Q: The target is an oomycete GIY-YIG domain-containing protein, or possibly one domain of it: MIGSIYKIVCSQSEICYIGSTFNLLKHRMIGHRSQFKRWDEGKTTSEFAIYPYFRKYGPYEFKIMLIKQYDVADRHQLHAYETLWINKFKKTCVNKVPPFAPLKQRMQKETVKRYWKANREEINEKNKQYNELHRDRLVEKVICECGGHYQYRGRSYHFKSQKHIRWMEAQHER

The starting binder is a 66-residue minibinder: MKKRKLTFDEAIELFDEFYEEMIEEGIPPSKYPKLIQKALAKLIKFMDEGFDDFEDVIEEIFSIIN

Computed backbone of the complex, before any changes:
Amino acid sequence: MIGSIYKIVCSQSEICYIGSTFNLLKHRMIGHRSQFKRWDEGKTTSEFAIYPYFRKYGPYEFKIMLIKQYDVADRHQLHAYETLWINKFKKTCVNKVPPFAPLKQRMQKETVKRYWKANREEINEKNKQYNELHRDRLVEKVICECGGHYQYRGRSYHFKSQKHIRWMEAQHER
Amino acid sequence: MKKRKLTFDEAIELFDEFYEEMIEEGIPPSKYPKLIQKALAKLIKFMDEGFDDFEDVIEEIFSIIN
């Protein structure tokens, strides 16, 4: 699926808002203006961080711009990229809570906790089956000659690491 | 021993590989939100605070996948 990371900018301020969508940007912006109108009229309490600024400067003073497109497996992956982009623009973006906030963010933790509680037996059984099938491989820890260490499942990424590569190069120069 | 900060491009690339590793290892999608949150928190920490050895970054990120 192709997802887009976008920013909403205003000519009257240095602020921006970072978001993501699988839709056309113009449709996403129409949706924002429509939801802002409902919020501004008191018809909903749902608020995006940019809406007070839409009220201050006018929603049509804002433009939506593409930052980057990603071919993603699902919405979780797109939201993770959005979180990284929010962090990159943290000095000027008005976003309050990114999709994947730090572990101390209570609301996201509470949503996951409710899901876990509701699905606990199914999740535990799937985890047990997975762990039994892959037990020896999952727990195997390997110490590399470069002085690093890795679990078996991370071995390919370890061999691509700078520490391992620098160690290999040092062996040749000696 | 000067610490360097993880770049944005490095964080994106590492997260790409982390996501592919979750899929390749057959991790159930119900676990993804928690694992993603942990990975992003560590990547953001390395971008803000830096690291001494890049291999330690690799190990911290990929050890999240048990």
């Amino acid at each position: 699926m192709i997802g887009s990371i976008y920013k909403i900018v205003c000519s009257q301020s240095e602020i921006c808002y970072i978001g993501s969508t699988f839709n056309l940007l113009k449709h996403r912006m129409i949706g924002h203006r429509s939801q802002f109108k409902r919020w501004d009229e008191g018809k909903t309490t749902s608020e995006f961080a940019i809406y007070p600024y839409f009220r201050k400067y006018g929603p049509y003073e804002f433009k939506i711009m593409l930052i980057k497109q990603y071919d993603v497996a699902d919405r979780h992956q797109l939201h993770a990229y959005e979180t990284l982009w929010i962090n990159k623009f943290k000095k000027t973006c008005v976003n309050k809570v990114p999709p994947f906030a730090p572990l101390k963010q209570r609301m996201q933790k509470e949503t996951v906790k409710r899901y876990w509680k509701a699905n606990r037996e199914e999740i535990n059984e799937k985890n047990k089956q997975y762990n039994e099938l892959h037990r020896d491989r999952l727990v195997e820890k390997v110490i590399c000659e470069c002085g690093g260490h890795y679990q078996y499942r991370g071995r390919s990424y370890h061999f691509k690491s700078q520490k391992h590569i620098r160690w290999m190069e040092a062996q040749h120069e000696r | 021993m000067k610490k360097r900060k993880l770049t944005f491009d490095e964080a994106i690339e590492l997260f790409d590989e982390f996501y592919e590793e979750m899929i390749e290892e057959g991790i159930p999608p119900s676990k993804y939100p928690k694992l993603i949150q942990k990975a992003l928190a560590k990547l953001i920490k390395f971008m803000d605070e830096g690291f001494d050895d890049f291999e330690d970054v690799i190990e911290e990120i990929f050890s999240i996948i048990n």

Where do they meet?

A: The binder's first two helices lie against a largely helical stretch of the target, from D74 to K90, and reach the loop carrying F100 and A101. Every structure and every effect on binding described here is a computed prediction, not a measurement.

Q: The first mutant is I12->V. Binder I12, in the first helix, rests on target Y81 and L84. What happens?

A: It comes out behind the starting design in the prediction, and no reliable pose emerges. Valine is a carbon shorter, so it may fill the space against those hydrophobic side chains less well.

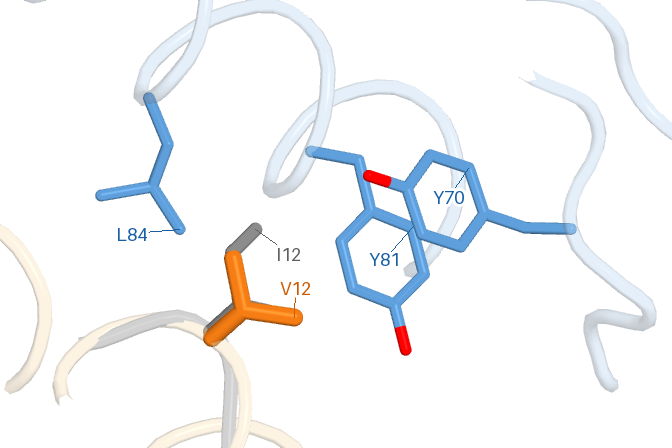
I12->V beside target Y70, Y81 and L84, with the old side chain gray, the new one orange and target residues blue. Each close-up shows one of several predicted models, with close polar atoms joined by dashes; the discussion ignores those that don't recur across predictions.

Q: Binder F8, a turn earlier, sits against target L84, W85 and K88. What does F8->Y do?

A: The prediction puts it far behind, again without a dependable pose. Tyrosine adds only a hydroxyl, which suggests that this greasy patch lacks the room or a partner for a polar ring tip.

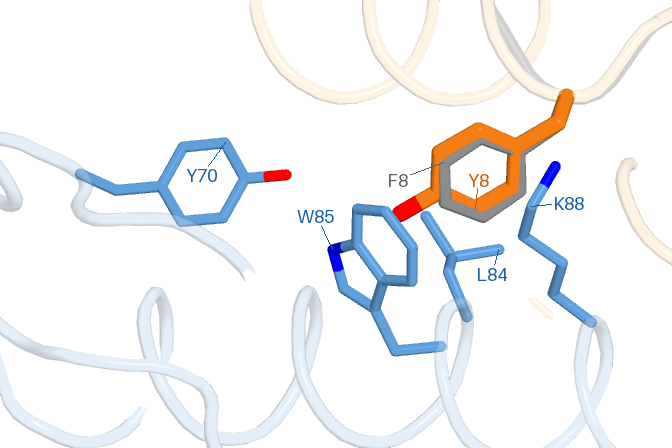
F8->Y laid onto the earlier pose, near target L84, W85 and K88.

Q: What about E17->Q, P33->T and K34->Y together? Binder P33, in the second helix, touches target H76, while E17 and K34 have no lasting contacts.

A: This mutant comes out far ahead in the prediction and becomes the running best. The binder repositions, with T33 against target F100 and Y34 against V112, while Q17 makes no steady contact. Binder Y19 gains packing on target D74, and binder Q37 on F100. Better coverage of exposed hydrophobic surface may explain the gain, but no single replacement can be credited.

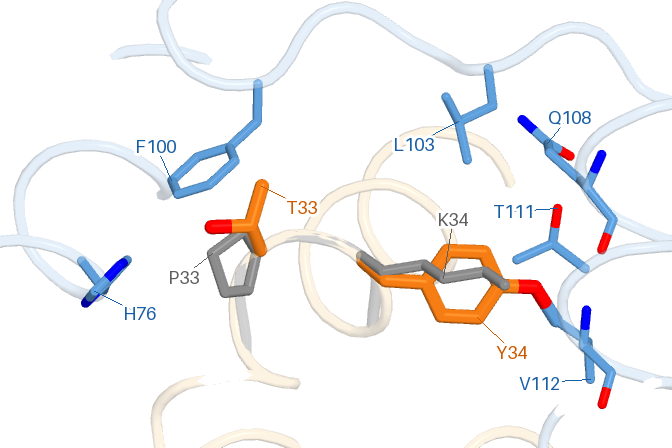
P33->T and K34->Y near target H76, F100 and V112, with the old binder laid onto the new pose.

Q: Next come E24->D, Q37->F and F54->D. In the running best, E24 forms a salt bridge with target R137 and a hydrogen bond with Y152, Q37 lies on target F100, and third-helix F54 on target I165.

A: The combination falls behind in the prediction. In a shifted pose, D24 hardly reaches R137, F37 moves to target Q108, and D54 meets target Y157 and S161. Binder Y19 also loses its hold on target D74. Any of these losses could contribute.

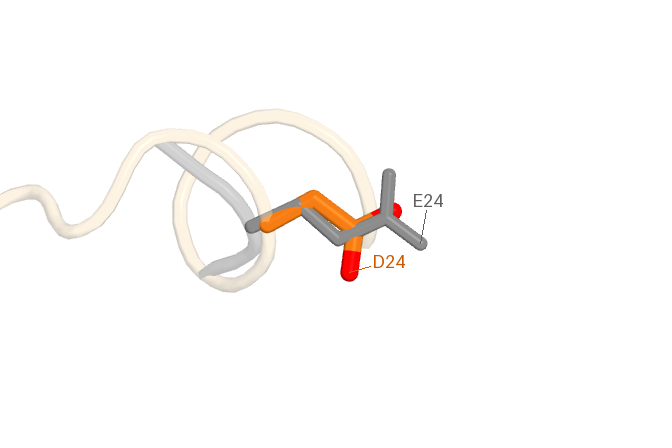
E24->D with the old binder laid onto the new pose and no target residue close enough to draw.

Q: Binder I44, in the second helix, leans on target N87. How does I44->Y fare?

A: It comes out behind in the prediction. Y44 keeps N87, reaches target P102 and hydrogen-bonds to the backbone of target T83, but the binder shifts and its L40 leaves target A80. The bulky ring may buy its new contacts at the expense of central packing.

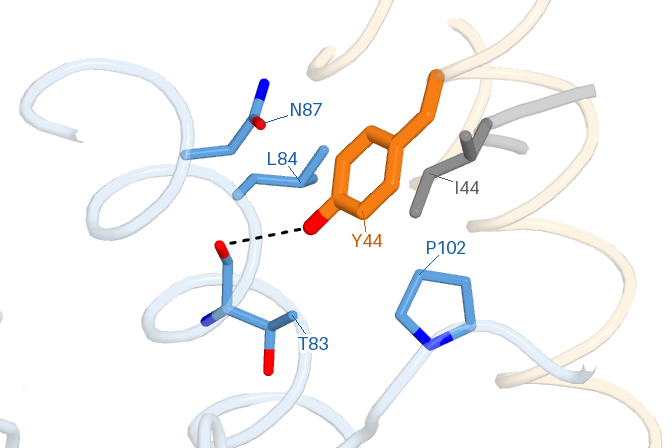
I44->Y among target T83, L84, N87 and P102.

Q: And R4->S? Binder R4, in the opening loop, makes a salt bridge with target E169.

A: That leaves the mutant far behind in the prediction. Serine, short and uncharged, finds no steady partner, and the pose moves. Losing the charge pair is a plausible cause, though one peripheral contact may not explain so large a drop.

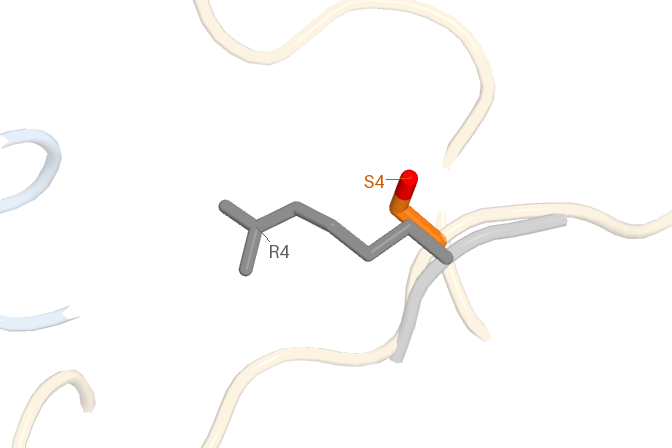
R4->S with the old binder laid onto the new pose and no target residue within drawing range.

Q: Binder I36, in the second helix, touches target H76 and F100. What comes of I36->F?

A: The mutant lands far behind in the prediction, with no trustworthy pose. Both side chains are hydrophobic, so shape is the likelier problem: a rigid ring may not fit beside the target's own rings.

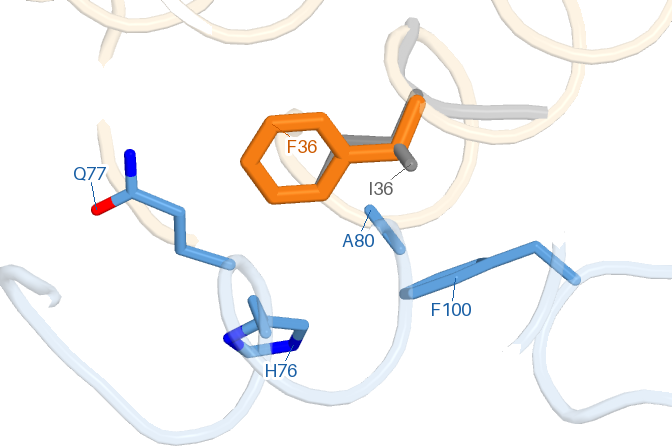
I36->F laid onto the earlier pose, near target H76, A80 and F100.

Q: Binder D16, in the first helix, hydrogen-bonds to target Y81. What is the effect of D16->G?

A: It comes out ahead in the prediction and is the new running best, keeping the three earlier replacements. G16 only grazes target Q77 and Y81, the pose adjusts, and binder E24 gains a salt bridge with target R155. Removing the side chain may let the helix settle better, or spare a charged group the cost of shedding water.

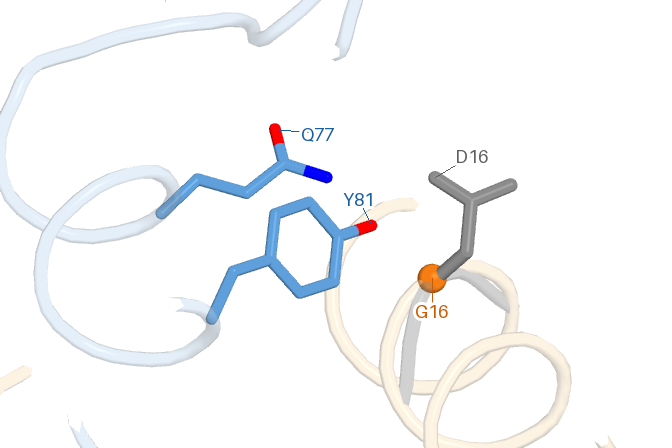
D16->G near target Q77 and Y81, with the old binder laid onto the new pose.

Q: Now L40->N. Binder L40, in the second helix, nestles among target A80, T83, L84 and F100.

A: The prediction places it far behind and yields no convincing pose. Asparagine is close to leucine in size, but its amide needs hydrogen-bond partners that this mostly nonpolar pocket probably cannot supply.

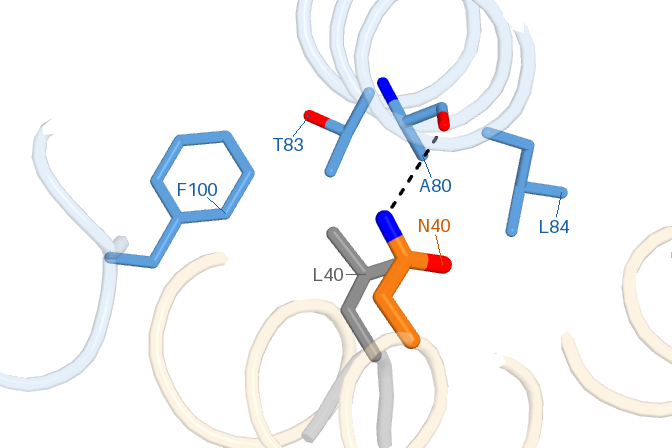
L40->N surrounded by target A80, T83, L84 and F100.

Q: Take I12->V with A41->G and E55->D. Binder I12 now touches target Y70, Y81 and L84, while A41 and E55 have no stable contacts.

A: They come out about level in the prediction, so the running best stands. V12 keeps Y70 and Y81 but loses L84, G41 brushes target P102 and L103, and D55 meets target H149. As the pose shifts, binder Y34 and Q37 gain L103, and L40 trades F100 for P102. Valine's earlier cost thus seems to depend on context, perhaps being offset here by the new packing.

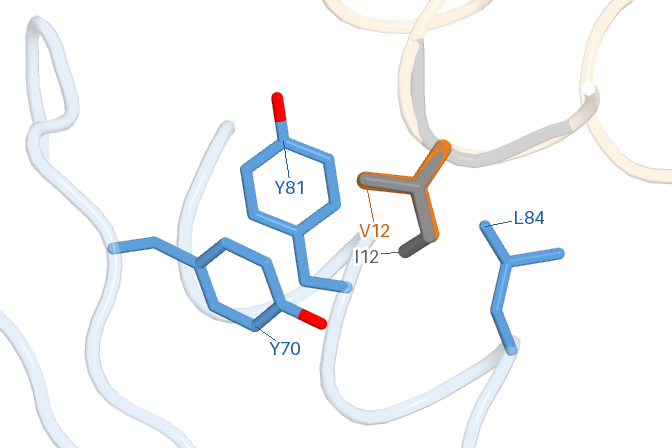
I12->V near target Y70, Y81 and L84, with the old binder laid onto the new pose.

Q: How about I12->D, E21->M and I44->V? Besides I12 on its hydrophobic patch, this involves binder E21, against target S156, and I44, against target N87.

A: This set finishes far behind in the prediction. D12 forms a salt bridge with target K68 and a hydrogen bond with Y70, but gives up Y81 and L84. M21 skims target R155, and V44 keeps N87. Binder Y19 and I36 both lose target H76. A charge in place of hydrophobic packing at 12 is a likely culprit, though it is not isolated.

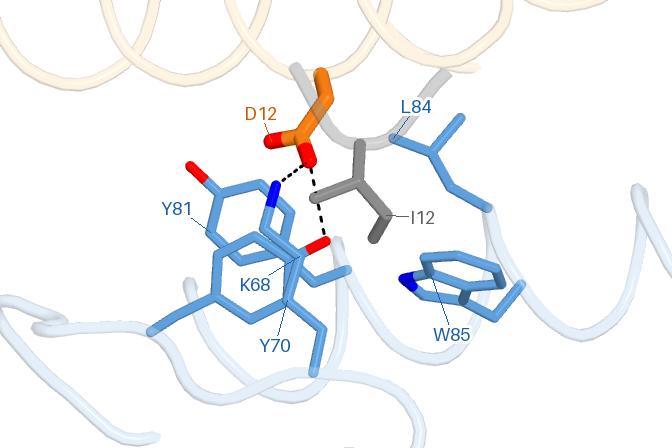
I12->D near target K68, Y70, Y81 and L84.

Q: Binder E25, in the first helix, only just reaches target R153 and R155. What does E25->D change?

A: The prediction is essentially unchanged, and the replacement is not kept. The shorter D25 has no steady contact, while binder Q37 picks up target L103. The glutamate's glancing contacts apparently add little.

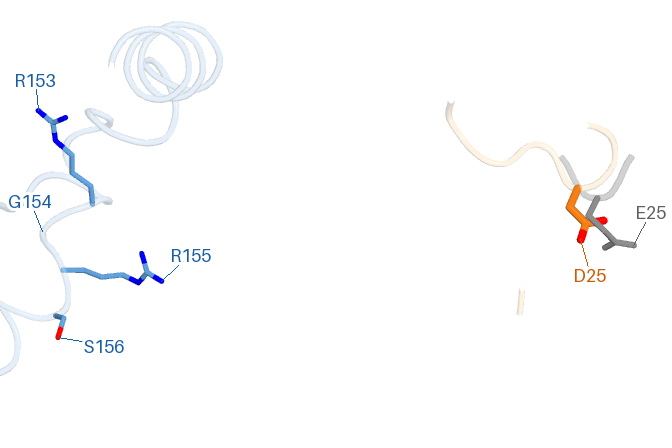
E25->D near target R153, R155 and S156.

Q: Consider F8->S, L40->S and N66->R. Binder F8 and L40 flank target L84 in their hydrophobic patches, and the terminal N66 has no regular partner.

A: Far behind is where the prediction puts this mutant, with no credible pose. Two small polar side chains probably leave those patches unfilled. That fits the single replacements at 8 and 40, although the blame cannot be divided here.

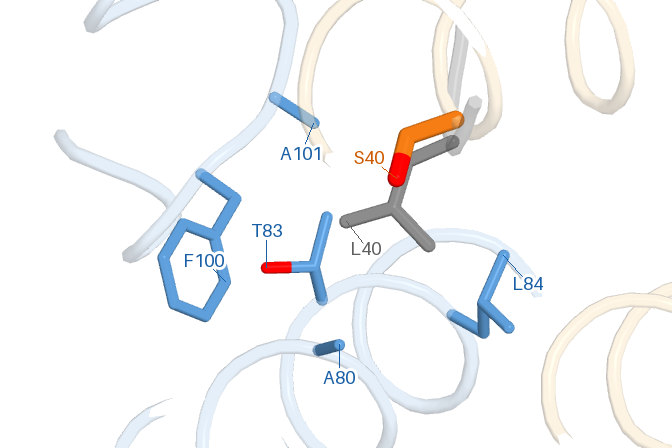
L40->S beside target A80, T83, L84 and F100.

Q: What of Y19->R, E25->F and S30->G? Binder Y19, in the first helix, hydrogen-bonds to target D74 and lies against D74, H76 and Q77. E25 grazes target R153 and R155, and S30 has no steady contact.

A: The mutant drops far behind in the prediction. R19 hydrogen-bonds instead to target Q77, Y81 and the backbone of D71, while F25 and G30 make only faint contacts. The binder shifts, taking T33 off target F100 and I36 off H76. A flexible arginine may position the helix less well than a flat ring, but the other replacements could share the blame.

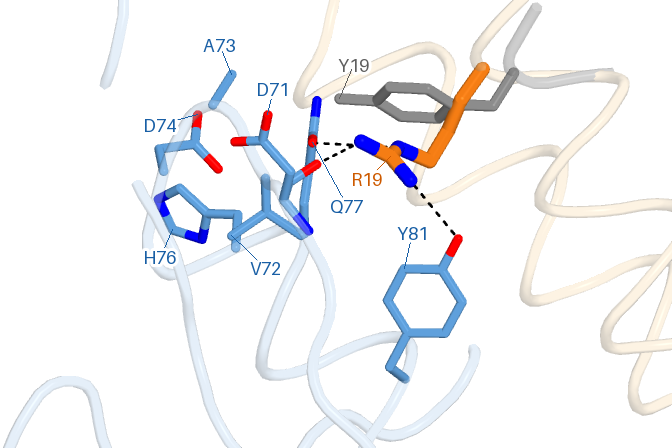
Y19->R among target D71, D74, H76, Q77 and Y81.

Q: Then F15->Y, E24->R and E25->D. Binder F15, in the first helix, covers target A80 and Y81, E24 pairs with target R155, and E25 sits at the edge of R153 and R155.

A: These come out far behind in the prediction. Y15 extends its contacts to target Q77 and L84, yet binder Y19 and I36 lose H76. R24 forfeits the salt bridge and, like D25, only brushes the target. Since E25->D alone is neutral, suspicion falls on the added hydroxyl crowding the interface or on a positive charge near target arginines.

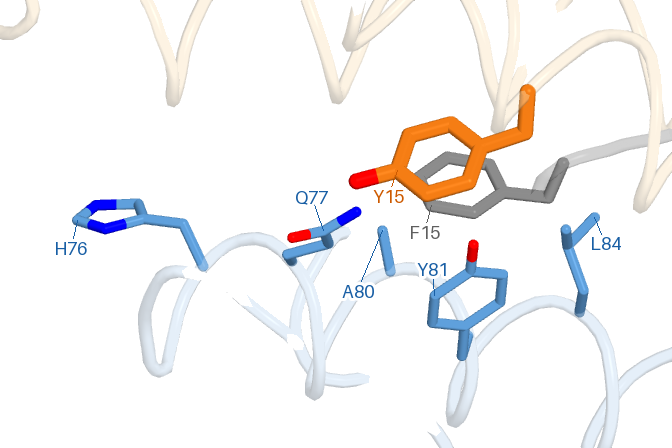
F15->Y near target H76, Q77, A80, Y81 and L84.

Q: What does A41->G do alone? Binder A41, in the second helix, has no consistent target contact.

A: It draws roughly even in the prediction and is not carried forward. G41 lightly touches target P102 and L103. In a shifted pose, binder Q37 meets target A101 and forms a backbone-to-backbone hydrogen bond with L103, while E24 loses R155. These changes may cancel, or may each matter little.

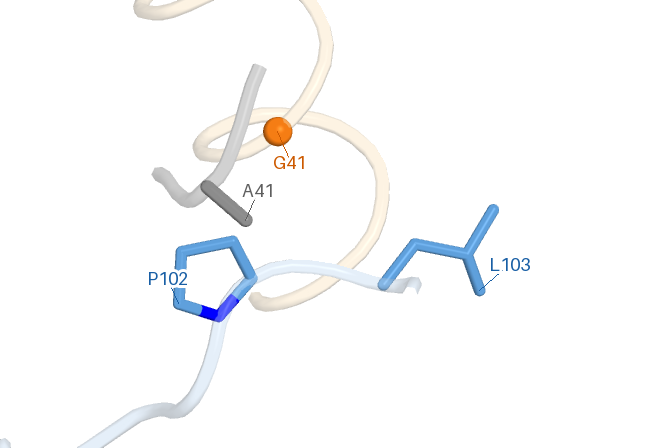
A41->G next to target P102 and L103.

Q: And F15->E, G16->R and E24->D? Binder F15 rests on target A80 and Y81, G16 skims Q77 and Y81, and E24 bridges to R155.

A: In the prediction, this mutant trails far behind. E15 hydrogen-bonds to Y81 but loses A80, and neither R16 nor D24 holds a contact. The pose shifts, and binder I36 leaves target H76. A carboxylate is probably a poor substitute for the hydrophobic ring, and restoring bulk at 16 may add to the cost.

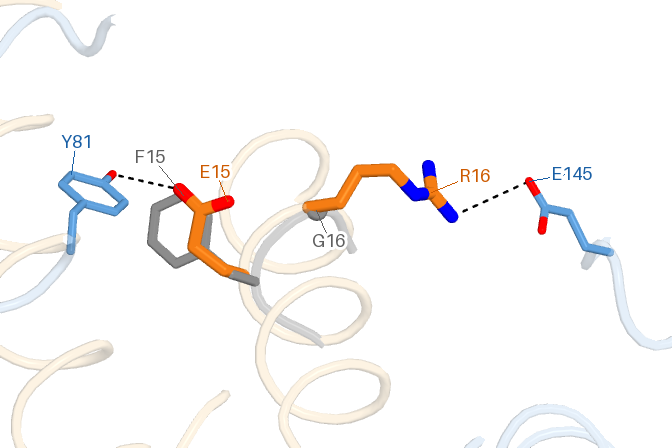
F15->E and G16->R near target Y81 and E145, with the old binder laid onto the new pose.

Q: Binder K45, in the second helix, has no steady partner on the target. What about K45->Y?

A: The prediction comes out much the same, so the running best stays. Y45 finds no partner either, which suggests the position lies outside the interface. The pose shifts and binder E24 again loses target R155 at no evident cost.

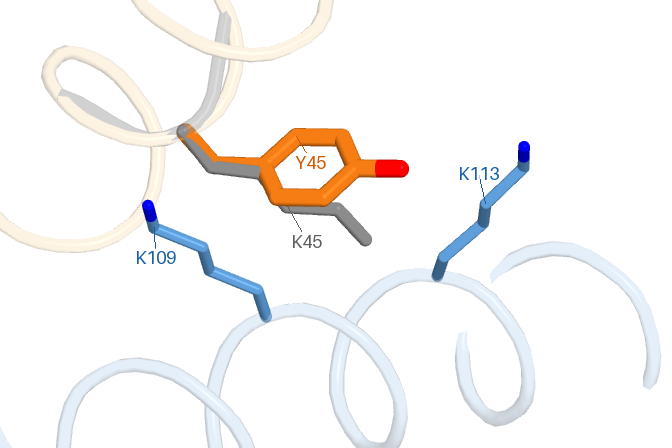
K45->Y near target K109 and K113, with the old binder laid onto the new pose.

Q: How do F8->S, Y19->D and I44->L fare? Binder F8 lies on target L84, W85 and K88, Y19 on D74, H76 and Q77, and I44 on N87.

A: They come out far behind in the prediction. S8 retains only K88, D19 hydrogen-bonds to target Q77 and Y81, and L44 moves to target T83. The binder slides, so its I12 swaps target Y70 and Y81 for W85 and K88, and its D9 pairs with K88. Losing an aromatic anchor at each end of the first helix's contact face is a plausible, unseparated cause.

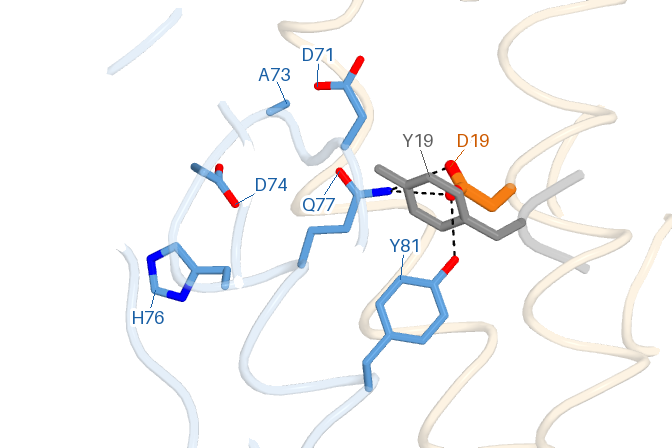
Y19->D near target D74, H76, Q77 and Y81.

Q: Which design is best overall?

A: The one carrying E17->Q, P33->T, K34->Y and D16->G, which comes out far ahead of the start in the prediction and has a confidently modelled interface: MKKRKLTFDEAIELFGQFYEEMIEEGIPPSKYTYLIQKALAKLIKFMDEGFDDFEDVIEEIFSIIN

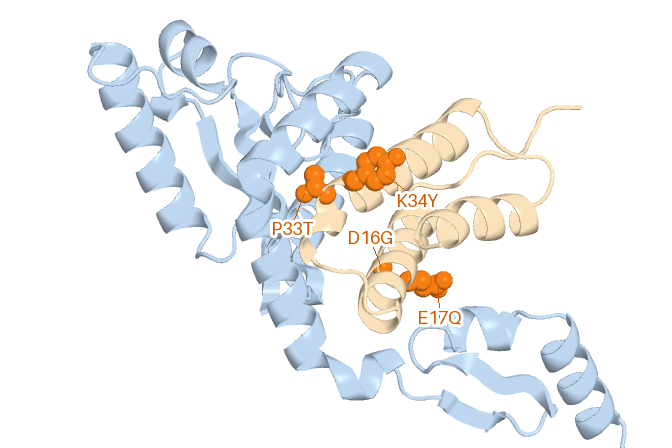
The whole final complex, with the target pale blue, the binder pale orange and side chains that differ from the start as orange spheres.

Q: What does this target want from a binder?

A: The predictions favor a closely fitted hydrophobic face across two helices. On the first, that means phenylalanine at 8 against target L84, W85 and K88, and isoleucine at 12 against Y70, Y81 and L84, with valine tolerated in only one setting. Glycine is preferred to aspartate at 16. Phenylalanine at 15 covers A80 and Y81, and tyrosine at 19 hydrogen-bonds to D74, though both are only ever replaced alongside other residues.

On the second helix, they favor isoleucine at 36 against target H76 and F100, leucine at 40 in the central pocket, and isoleucine over tyrosine at 44. Binder T33 and Q37 also cover F100, with T33 supported only as part of a set with Q17 and Y34. At the edges, binder R4 seems worth keeping, and D48 pairs with target K90 but is untested. The salt bridge from binder E24 to target R155 looks dispensable, and binder positions 25, 41 and 45 tolerate the single replacements tried.

The predictions argue against polar or charged groups at binder positions 8, 12, 15 and 40, and against aromatic bulk at 36 and 44. New hydrogen bonds or salt bridges do not rescue the mutants that give up this central packing.